# A nanobody interface with a CarG family protein

The target is a carbapenem self-resistance protein of the CarG family, from an unclassified Paraburkholderia: MKPLLPARSLSLSLALAACCTLTYAAPAVQGARVIPVNNGINTLKLQGQHAMAVRAWRENFNAHGFDVVTMYVQDGGAKPGAWNIVPVFDHDAVKPEHLEIVASGGADCMLRDFRLVSAADGKSTSLVTATRDMGDSYADAAKVRFDYYVLTENDEGSAGHPRMYFEWKSSRTASRPYCDVNDAFRDELHLGPTSGQGGAGGE

The starting binder is a nanobody of 114 residues: QVQLVESGGGLVQAGGSLRLSCAASGSDSDFPNVGWYRQAPGKQRELVAAIIVWFMILYADSVKGRFTLSRDNAKNTVYLQMNSLKPEDTAVYYCNVQSRDDYWGQGTQVTVSS

In silico complex, binder last:
Amino acid sequence: MKPLLPARSLSLSLALAACCTLTYAAPAVQGARVIPVNNGINTLKLQGQHAMAVRAWRENFNAHGFDVVTMYVQDGGAKPGAWNIVPVFDHDAVKPEHLEIVASGGADCMLRDFRLVSAADGKSTSLVTATRDMGDSYADAAKVRFDYYVLTENDEGSAGHPRMYFEWKSSRTASRPYCDVNDAFRDELHLGPTSGQGGAGGE
Amino acid sequence: QVQLVESGGGLVQAGGSLRLSCAASGSDSDFPNVGWYRQAPGKQRELVAAIIVWFMILYADSVKGRFTLSRDNAKNTVYLQMNSLKPEDTAVYYCNVQSRDDYWGQGTQVTVSS
Repeated sequence: MKPLLPARSLSLSLALAACCTLTYAAPAVQGARVIPVNNGINTLKLQGQHAMAVRAWRENFNAHGFDVVTMYVQDGGAKPGAWNIVPVFDHDAVKPEHLEIVASGGADCMLRDFRLVSAADGKSTSLVTATRDMGDSYADAAKVRFDYYVLTENDEGSAGHPRMYFEWKSSRTASRPYCDVNDAFRDELHLGPTSGQGGAGGE
Repeated sequence: QVQLVESGGGLVQAGGSLRLSCAASGSDSDFPNVGWYRQAPGKQRELVAAIIVWFMILYADSVKGRFTLSRDNAKNTVYLQMNSLKPEDTAVYYCNVQSRDDYWGQGTQVTVSS
């Protein structure tokens, strides 16, 4: 029989000390909003174009299930009204193109996750991924690398790229090790979670 | 090749203001990530302020509301306006720009006296 978590004790007792230490921190990155990407179909706009993100759980029947996210823009190709994939072009010289984004980890910590971030004016979009080294275990802090991508438009029609894609621009190692990469997003970049919140990051 | 020249440091009394400048020279004037870091004696270098992928602006909690990061793409220059300076802001300030490669300035000293 699984014990029920008493909502009263969690809301009253355990939060008080942590809340006091966090009450004066400003959580939001300036000039930007985190775009929510919840499980299922997410309707959104990318550079004024109709778009969607589909996030689906790949069940593994243990702690190592993972999310797969695919992104699409309407009218991003030769056929009007058609949906086109918005891929990610990485720095990897061997396999630079990826059609999906993965969020994954174990029971204790997420080792890979992402943020989709829009400029306040809606004219720029970034994908930021965080990847932790395996380290000694899923539960141990290890080095986290951020990779920064910018949504790029292929207005000139150069062969080999669709009209919209996320283009790698730079990487940076987090200032310290983390167990869960979502703590790195919060502490290093002030970017809140993409799912389960229902909104953009606060100000 | 990119070279960075910081200027604008110096000695200032608490409550005063300074404006740091970082002029980039070289063939590439389009850096997605720019920022300022600082290092006090015996401490690790820490982020002060950054612009990431041209639009995400970050400030260290200790400088929010007092410091303003900006860039002038026409002059290929990054600025840090530092207001309401405190003695704990005393450090060597380093400009950083990043694209494919990571470039650092030589540092400029800021000293805030009480």

The site combines target strands, which carry V117, Y148, V150 and K169 through R172, with a loop around V29 and a patch around L189. In the starting design, the binder's CDR2 lays the hydrophobic run I52, V53, W54, F55 and M56 across this surface, while CDR3 makes polar contacts with target R172. Numbering is sequential along each chain and follows no antibody scheme. Every complex described here is a computed model, and every outcome is a prediction rather than a measurement.

## The CDR3 edge and the CDR2 loop

The first variant, N96I+S99D, is a much poorer predicted binder than the starting design. In CDR3, N96 hydrogen-bonds to target R172, and S99 grazes target K169 and S170. Isoleucine cannot form that side-chain bond, and aspartate adds a charge. Either could be responsible, since the variant cannot be placed reliably on the target.

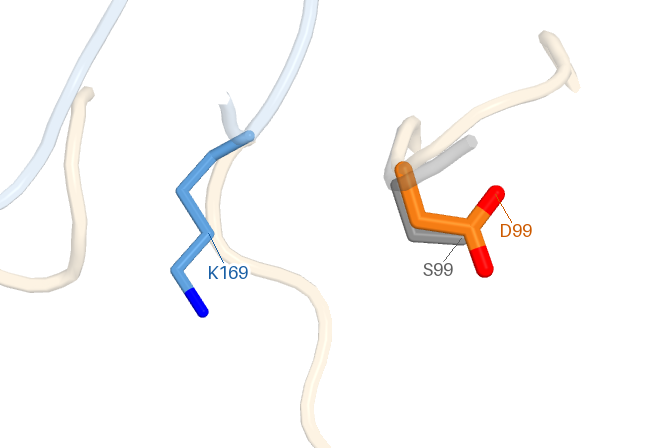
S99D near target K169, with the variant laid onto the earlier pose, the old side chain in gray, the new in orange and the target in blue. These views use one predicted model apiece and draw its polar contacts as dashes; the discussion ignores those that don't recur across predictions.

F55L leaves predicted affinity about the same. This CDR2 phenylalanine lies against target A32, V117 through A119 and S124 through S126, whereas the leucine meets target V150 in a shifted pose. Binder M56 trades target L191 for V128, and binder W54 loses target V150. Gains and losses may cancel, and the starting design is retained.

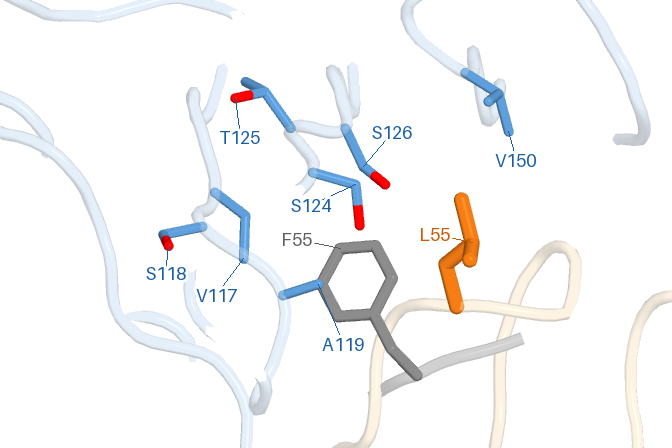
F55L with target V117 through A119, S124 through S126 and V150.

I52L+W54P is predicted to bind far more weakly. Binder I52 rests on target Y148, and binder W54 on target V150 and K169. Proline removes the broad indole ring and constrains the backbone, a plausible reason why no dependable pose emerges, although its effect is not separated from the leucine's.

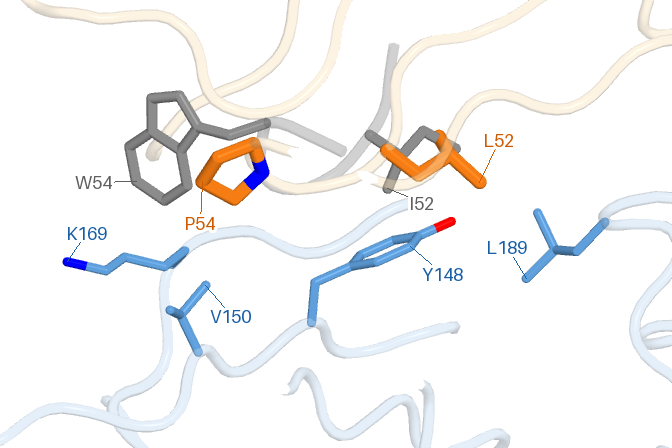
I52L+W54P with target Y148, V150, K169 and L189.

## The flanks and centre of the site

With L58Y+R100K, predicted affinity increases. Binder L58 contacts target V29 and L189, while the tyrosine lies against target H190, a suitable partner for an aromatic ring. In CDR3, R100 hydrogen-bonds to target H91 and contacts W168, but the lysine only brushes target S171 and R172. The pose shifts, bringing binder P32 and N33 onto target Y148. Neither replacement can be credited alone, and both enter the best design so far.

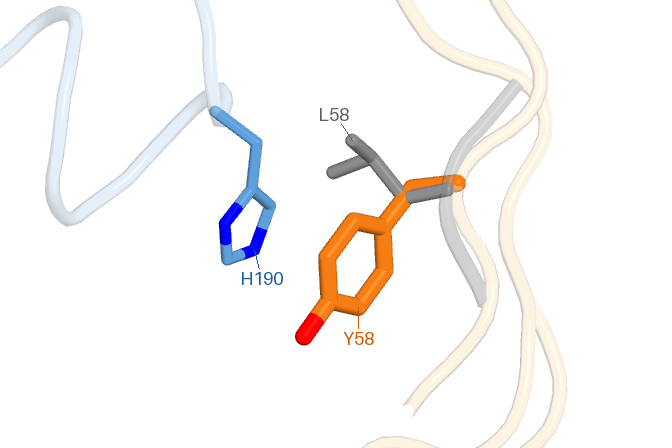
L58Y beside target H190, with the old binder laid onto the new pose.

W54G+Q98E is predicted to be very harmful. In the best design so far, W54 spans target S126, Y148 through V150 and K169, and binder Q98 leans on target R172. Glutamate could in principle pair with that arginine, but glycine strips away a large contact surface, which may explain why the variant has no credible placement.

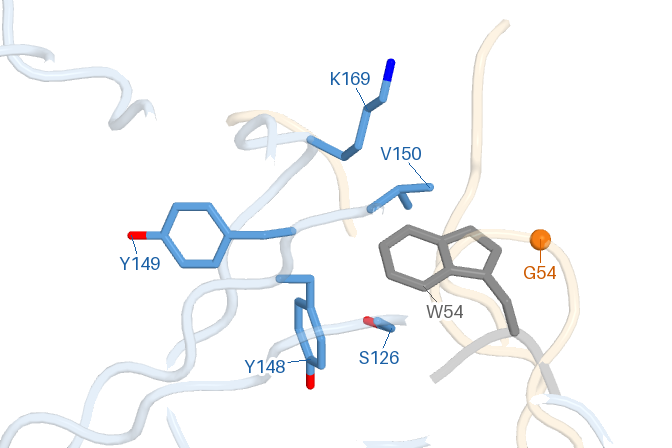
W54G with target S126, Y148, Y149, V150 and K169.

For I52L+W54K+D102E, predicted affinity decreases sharply, and the pose becomes uncertain. Before the change, binder I52 touches target L189 and H190, and binder D102 forms a salt bridge with target R172. Those two replacements are conservative. Suspicion therefore falls on W54K, which exchanges the ring for a positive charge near target K169.

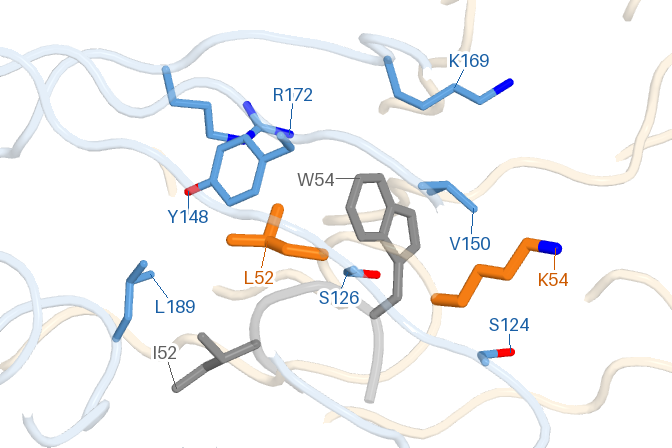
I52L+W54K with target S124, S126, Y148, V150, K169, R172 and L189.

F55L+Y58V is predicted to bind about as tightly as the best design so far, and is not kept. Binder L55 holds target V117, S124 and T125, gaining S118 but losing A119 and S126. In the shifted pose, binder V58 still reaches target H190, suggesting that this contact does not require an aromatic ring.

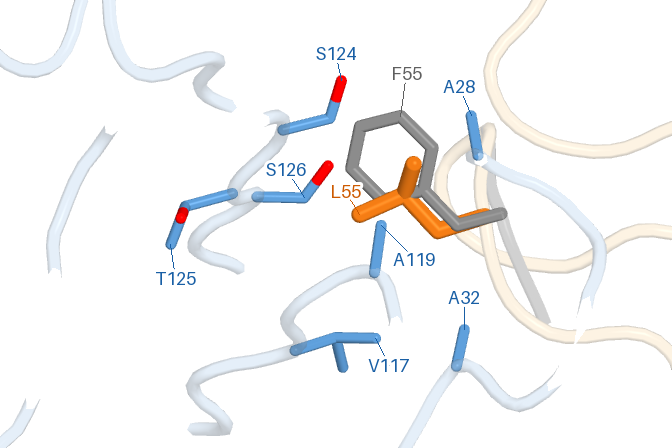
F55L with target A28, A32, V117, A119 and S124 through S126.

S99G is predicted to be harmless, with no clear gain. The backbone hydrogen bond between binder S99 and target R172 gives way to glancing contact, while neighbouring binder K100 settles against target W168 and S170. The exchange appears roughly even, and the best design so far is unchanged.

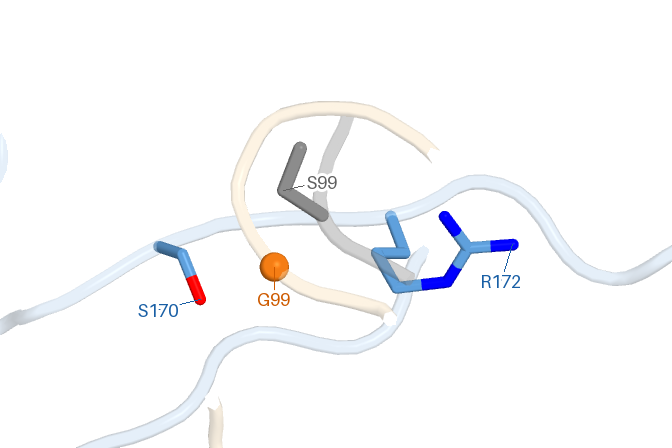
S99G beside target S170 and R172.

F55L alone, now in the design carrying Y58 and K100, gives a better predicted binder and is carried forward. The leucine keeps target V117, A119, S124 and T125 and trades S126 for S118, while binder I52 gains target L191. A smaller hydrophobic side chain may let CDR2 seat more closely. Since the earlier variants containing F55L show no gain, the benefit seems to depend on the surrounding residues, including binder position 58.

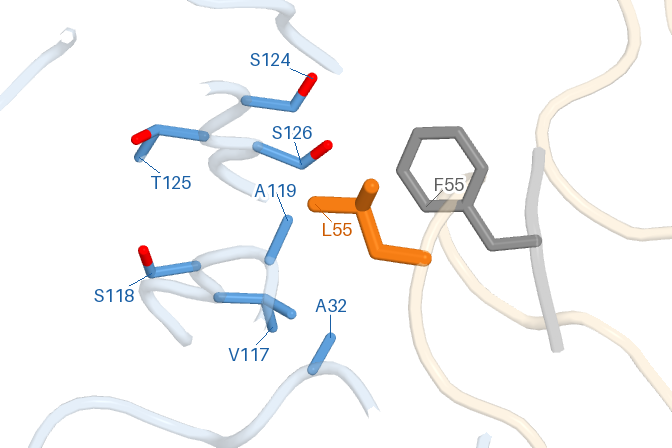
F55L with target A32, V117 through A119 and S124 through S126.

## The strand surface around target V117

L55N+K100T is predicted to bind much more weakly, and yields no trustworthy pose. Asparagine puts a polar amide where binder L55 meets target V117 and A119, whose side chains offer no hydrogen bonds. Binder K100 makes only light contact with target S171 and R172, so L55N is the likelier cause, though it is not isolated.

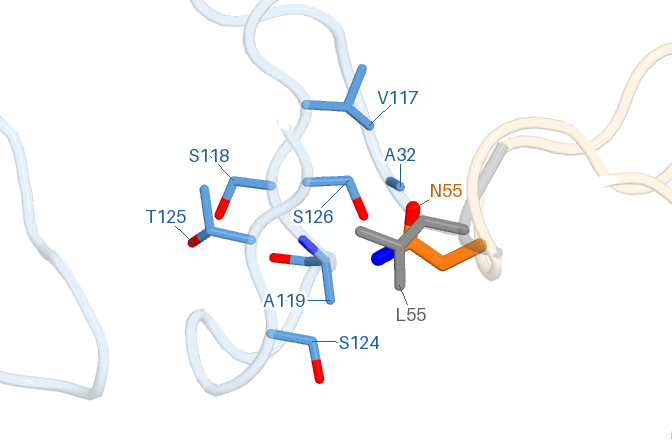
L55N laid onto the earlier pose, with target A32, V117 through A119 and S124 through S126.

I52L+V53T causes a large decrease in predicted affinity. Binder I52 covers target L189 through L191, while binder V53 sits among target V117, V128 and Y148 and makes a backbone hydrogen bond to S126. Threonine resembles valine in shape, but burying its hydroxyl among these mostly nonpolar neighbours could be costly. There is no reliable pose to confirm this.

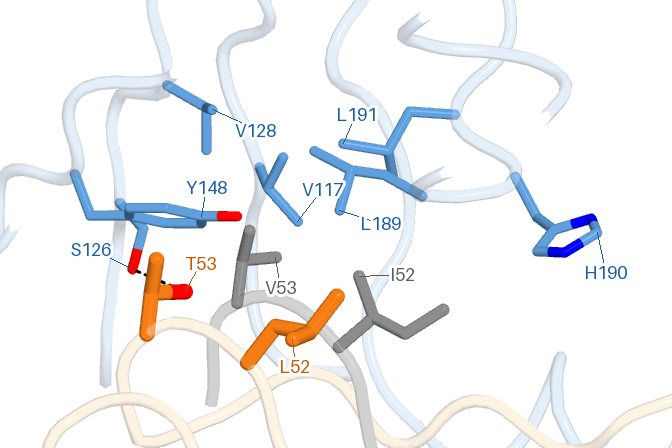
I52L+V53T with target V117, S126, V128, Y148 and L189 through L191.

V53H+M56V+D102Q is a far poorer predicted binder, with no settled position on the target. Histidine brings bulk and polarity to the site of binder V53. Valine lacks the reach of binder M56, which touches target A32, R33, V117 and L191, and glutamine removes the charge that pairs with target R172. Any of these could contribute.

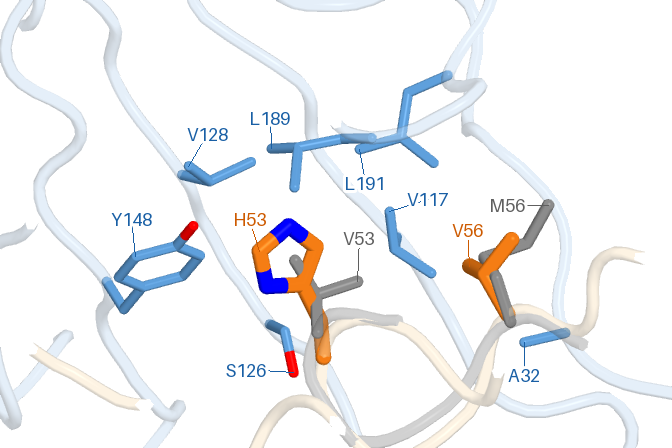
V53H+M56V laid onto the earlier pose, with target A32, V117, S126, V128, Y148, L189 and L191.

L55R+M56L is predicted to be strongly harmful. The binder adopts a different pose, in which its R55 lies on target V150 and K169, and its L56 takes over target V117, S124 and T125 from position 55. The loop may be rearranging because a long, charged side chain fits poorly where leucine sits.

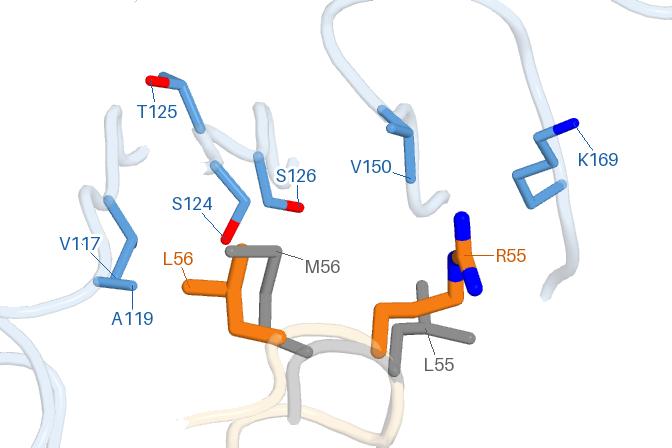
L55R+M56L with target V117, A119, S124 through S126, V150 and K169, the old binder laid onto the new pose.

## The rim around target H190 and S170

D28I+I52L+S99G is predicted to bind more tightly and becomes the best design so far. Binder position 28, in CDR1, has no persistent target contact with either side chain, and position 99 still only skims target S170 through R172. Binder L52 keeps target L189 and H190 but loses L191, and binder L47 and V53 lose target H190 and V117, respectively. These contacts do not explain the gain. Leucine is evidently acceptable at 52 here, which suggests that the earlier losses involving I52L arise from the accompanying replacements.

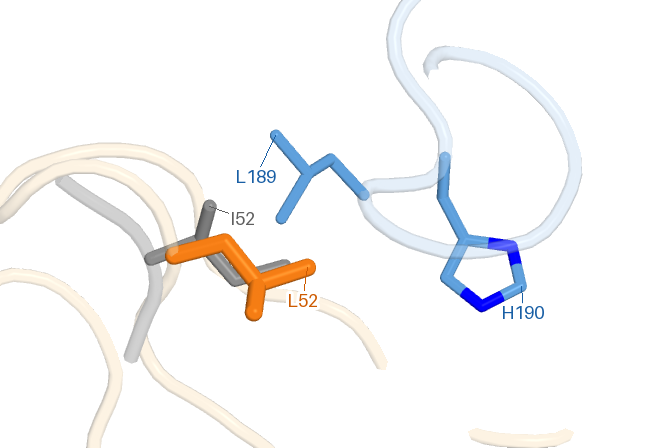
I52L beside target L189 and H190, with the old binder laid onto the new pose.

With L52N+G99M, predicted affinity decreases steeply, and the binder can no longer be placed with confidence. Asparagine offers a polar group where binder L52 meets target L189 and H190, while methionine adds bulk close to target S170 and S171. Lost hydrophobic contact, crowding or both could account for the result.

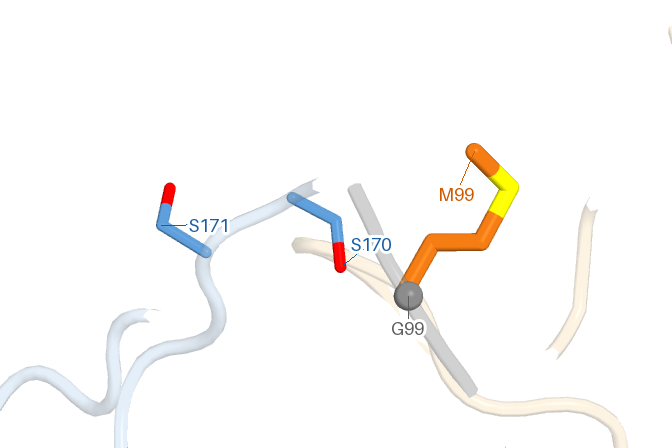
G99M laid onto the earlier pose, beside target S170 and S171.

Y58G makes a much poorer predicted binder. The tyrosine rests against target H190, which glycine scarcely reaches. The pose shifts and binder L47 picks up that histidine, without making up the loss. Because valine is tolerated at 58 alongside F55L, the position probably needs enough side chain to cover target H190, although glycine may also loosen the backbone.

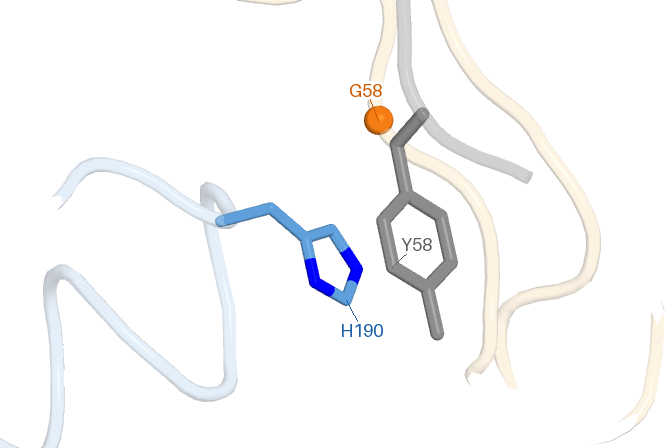
Y58G beside target H190.

## The interface as a whole

The best design overall carries D28I+I52L+F55L+L58Y+S99G+R100K. It is predicted to bind far more tightly than the starting design, and its interface is modelled with confidence.

Its sequence is: QVQLVESGGGLVQAGGSLRLSCAASGSISDFPNVGWYRQAPGKQRELVAAILVWLMIYYADSVKGRFTLSRDNAKNTVYLQMNSLKPEDTAVYYCNVQGKDDYWGQGTQVTVSS

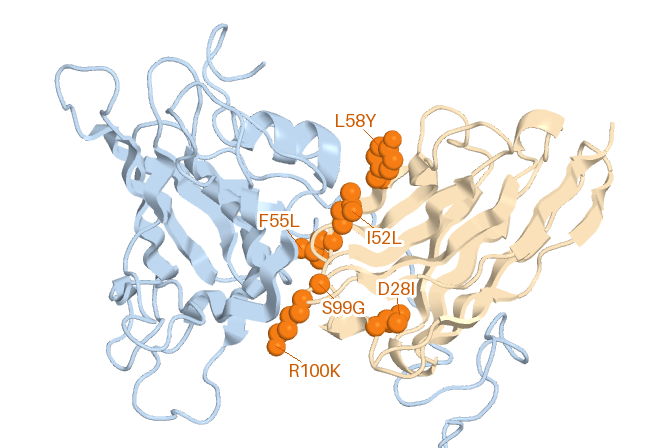
The final complex, with the target in pale blue, the binder in pale orange and the side chains that differ from the start as orange spheres.

The predictions favor a binder whose hydrophobic CDR2 carries the interface. This means an aliphatic residue at 52 against target L189 and H190, a small nonpolar one at 53 against target V128 and Y148, and tryptophan at 54 across target Y148, V150 and K169. Leucine suits position 55, beside target V117, when 58 is a tyrosine on target H190, and methionine at 56 reaches from target A32 to L191. Around this core, binder N33 hydrogen-bonds to target Y148, and binder Q98 and the acidic D102 engage target R172.

The predictions disfavor polar or charged residues at binder positions 52 through 55, loss of the ring at 54, and glycine at 58. Of these, only the last rests on a single replacement, and the others are inferred from combinations. Overall, they favor keeping the nonpolar face of CDR2 intact, with polar partners for target R172 at its edge.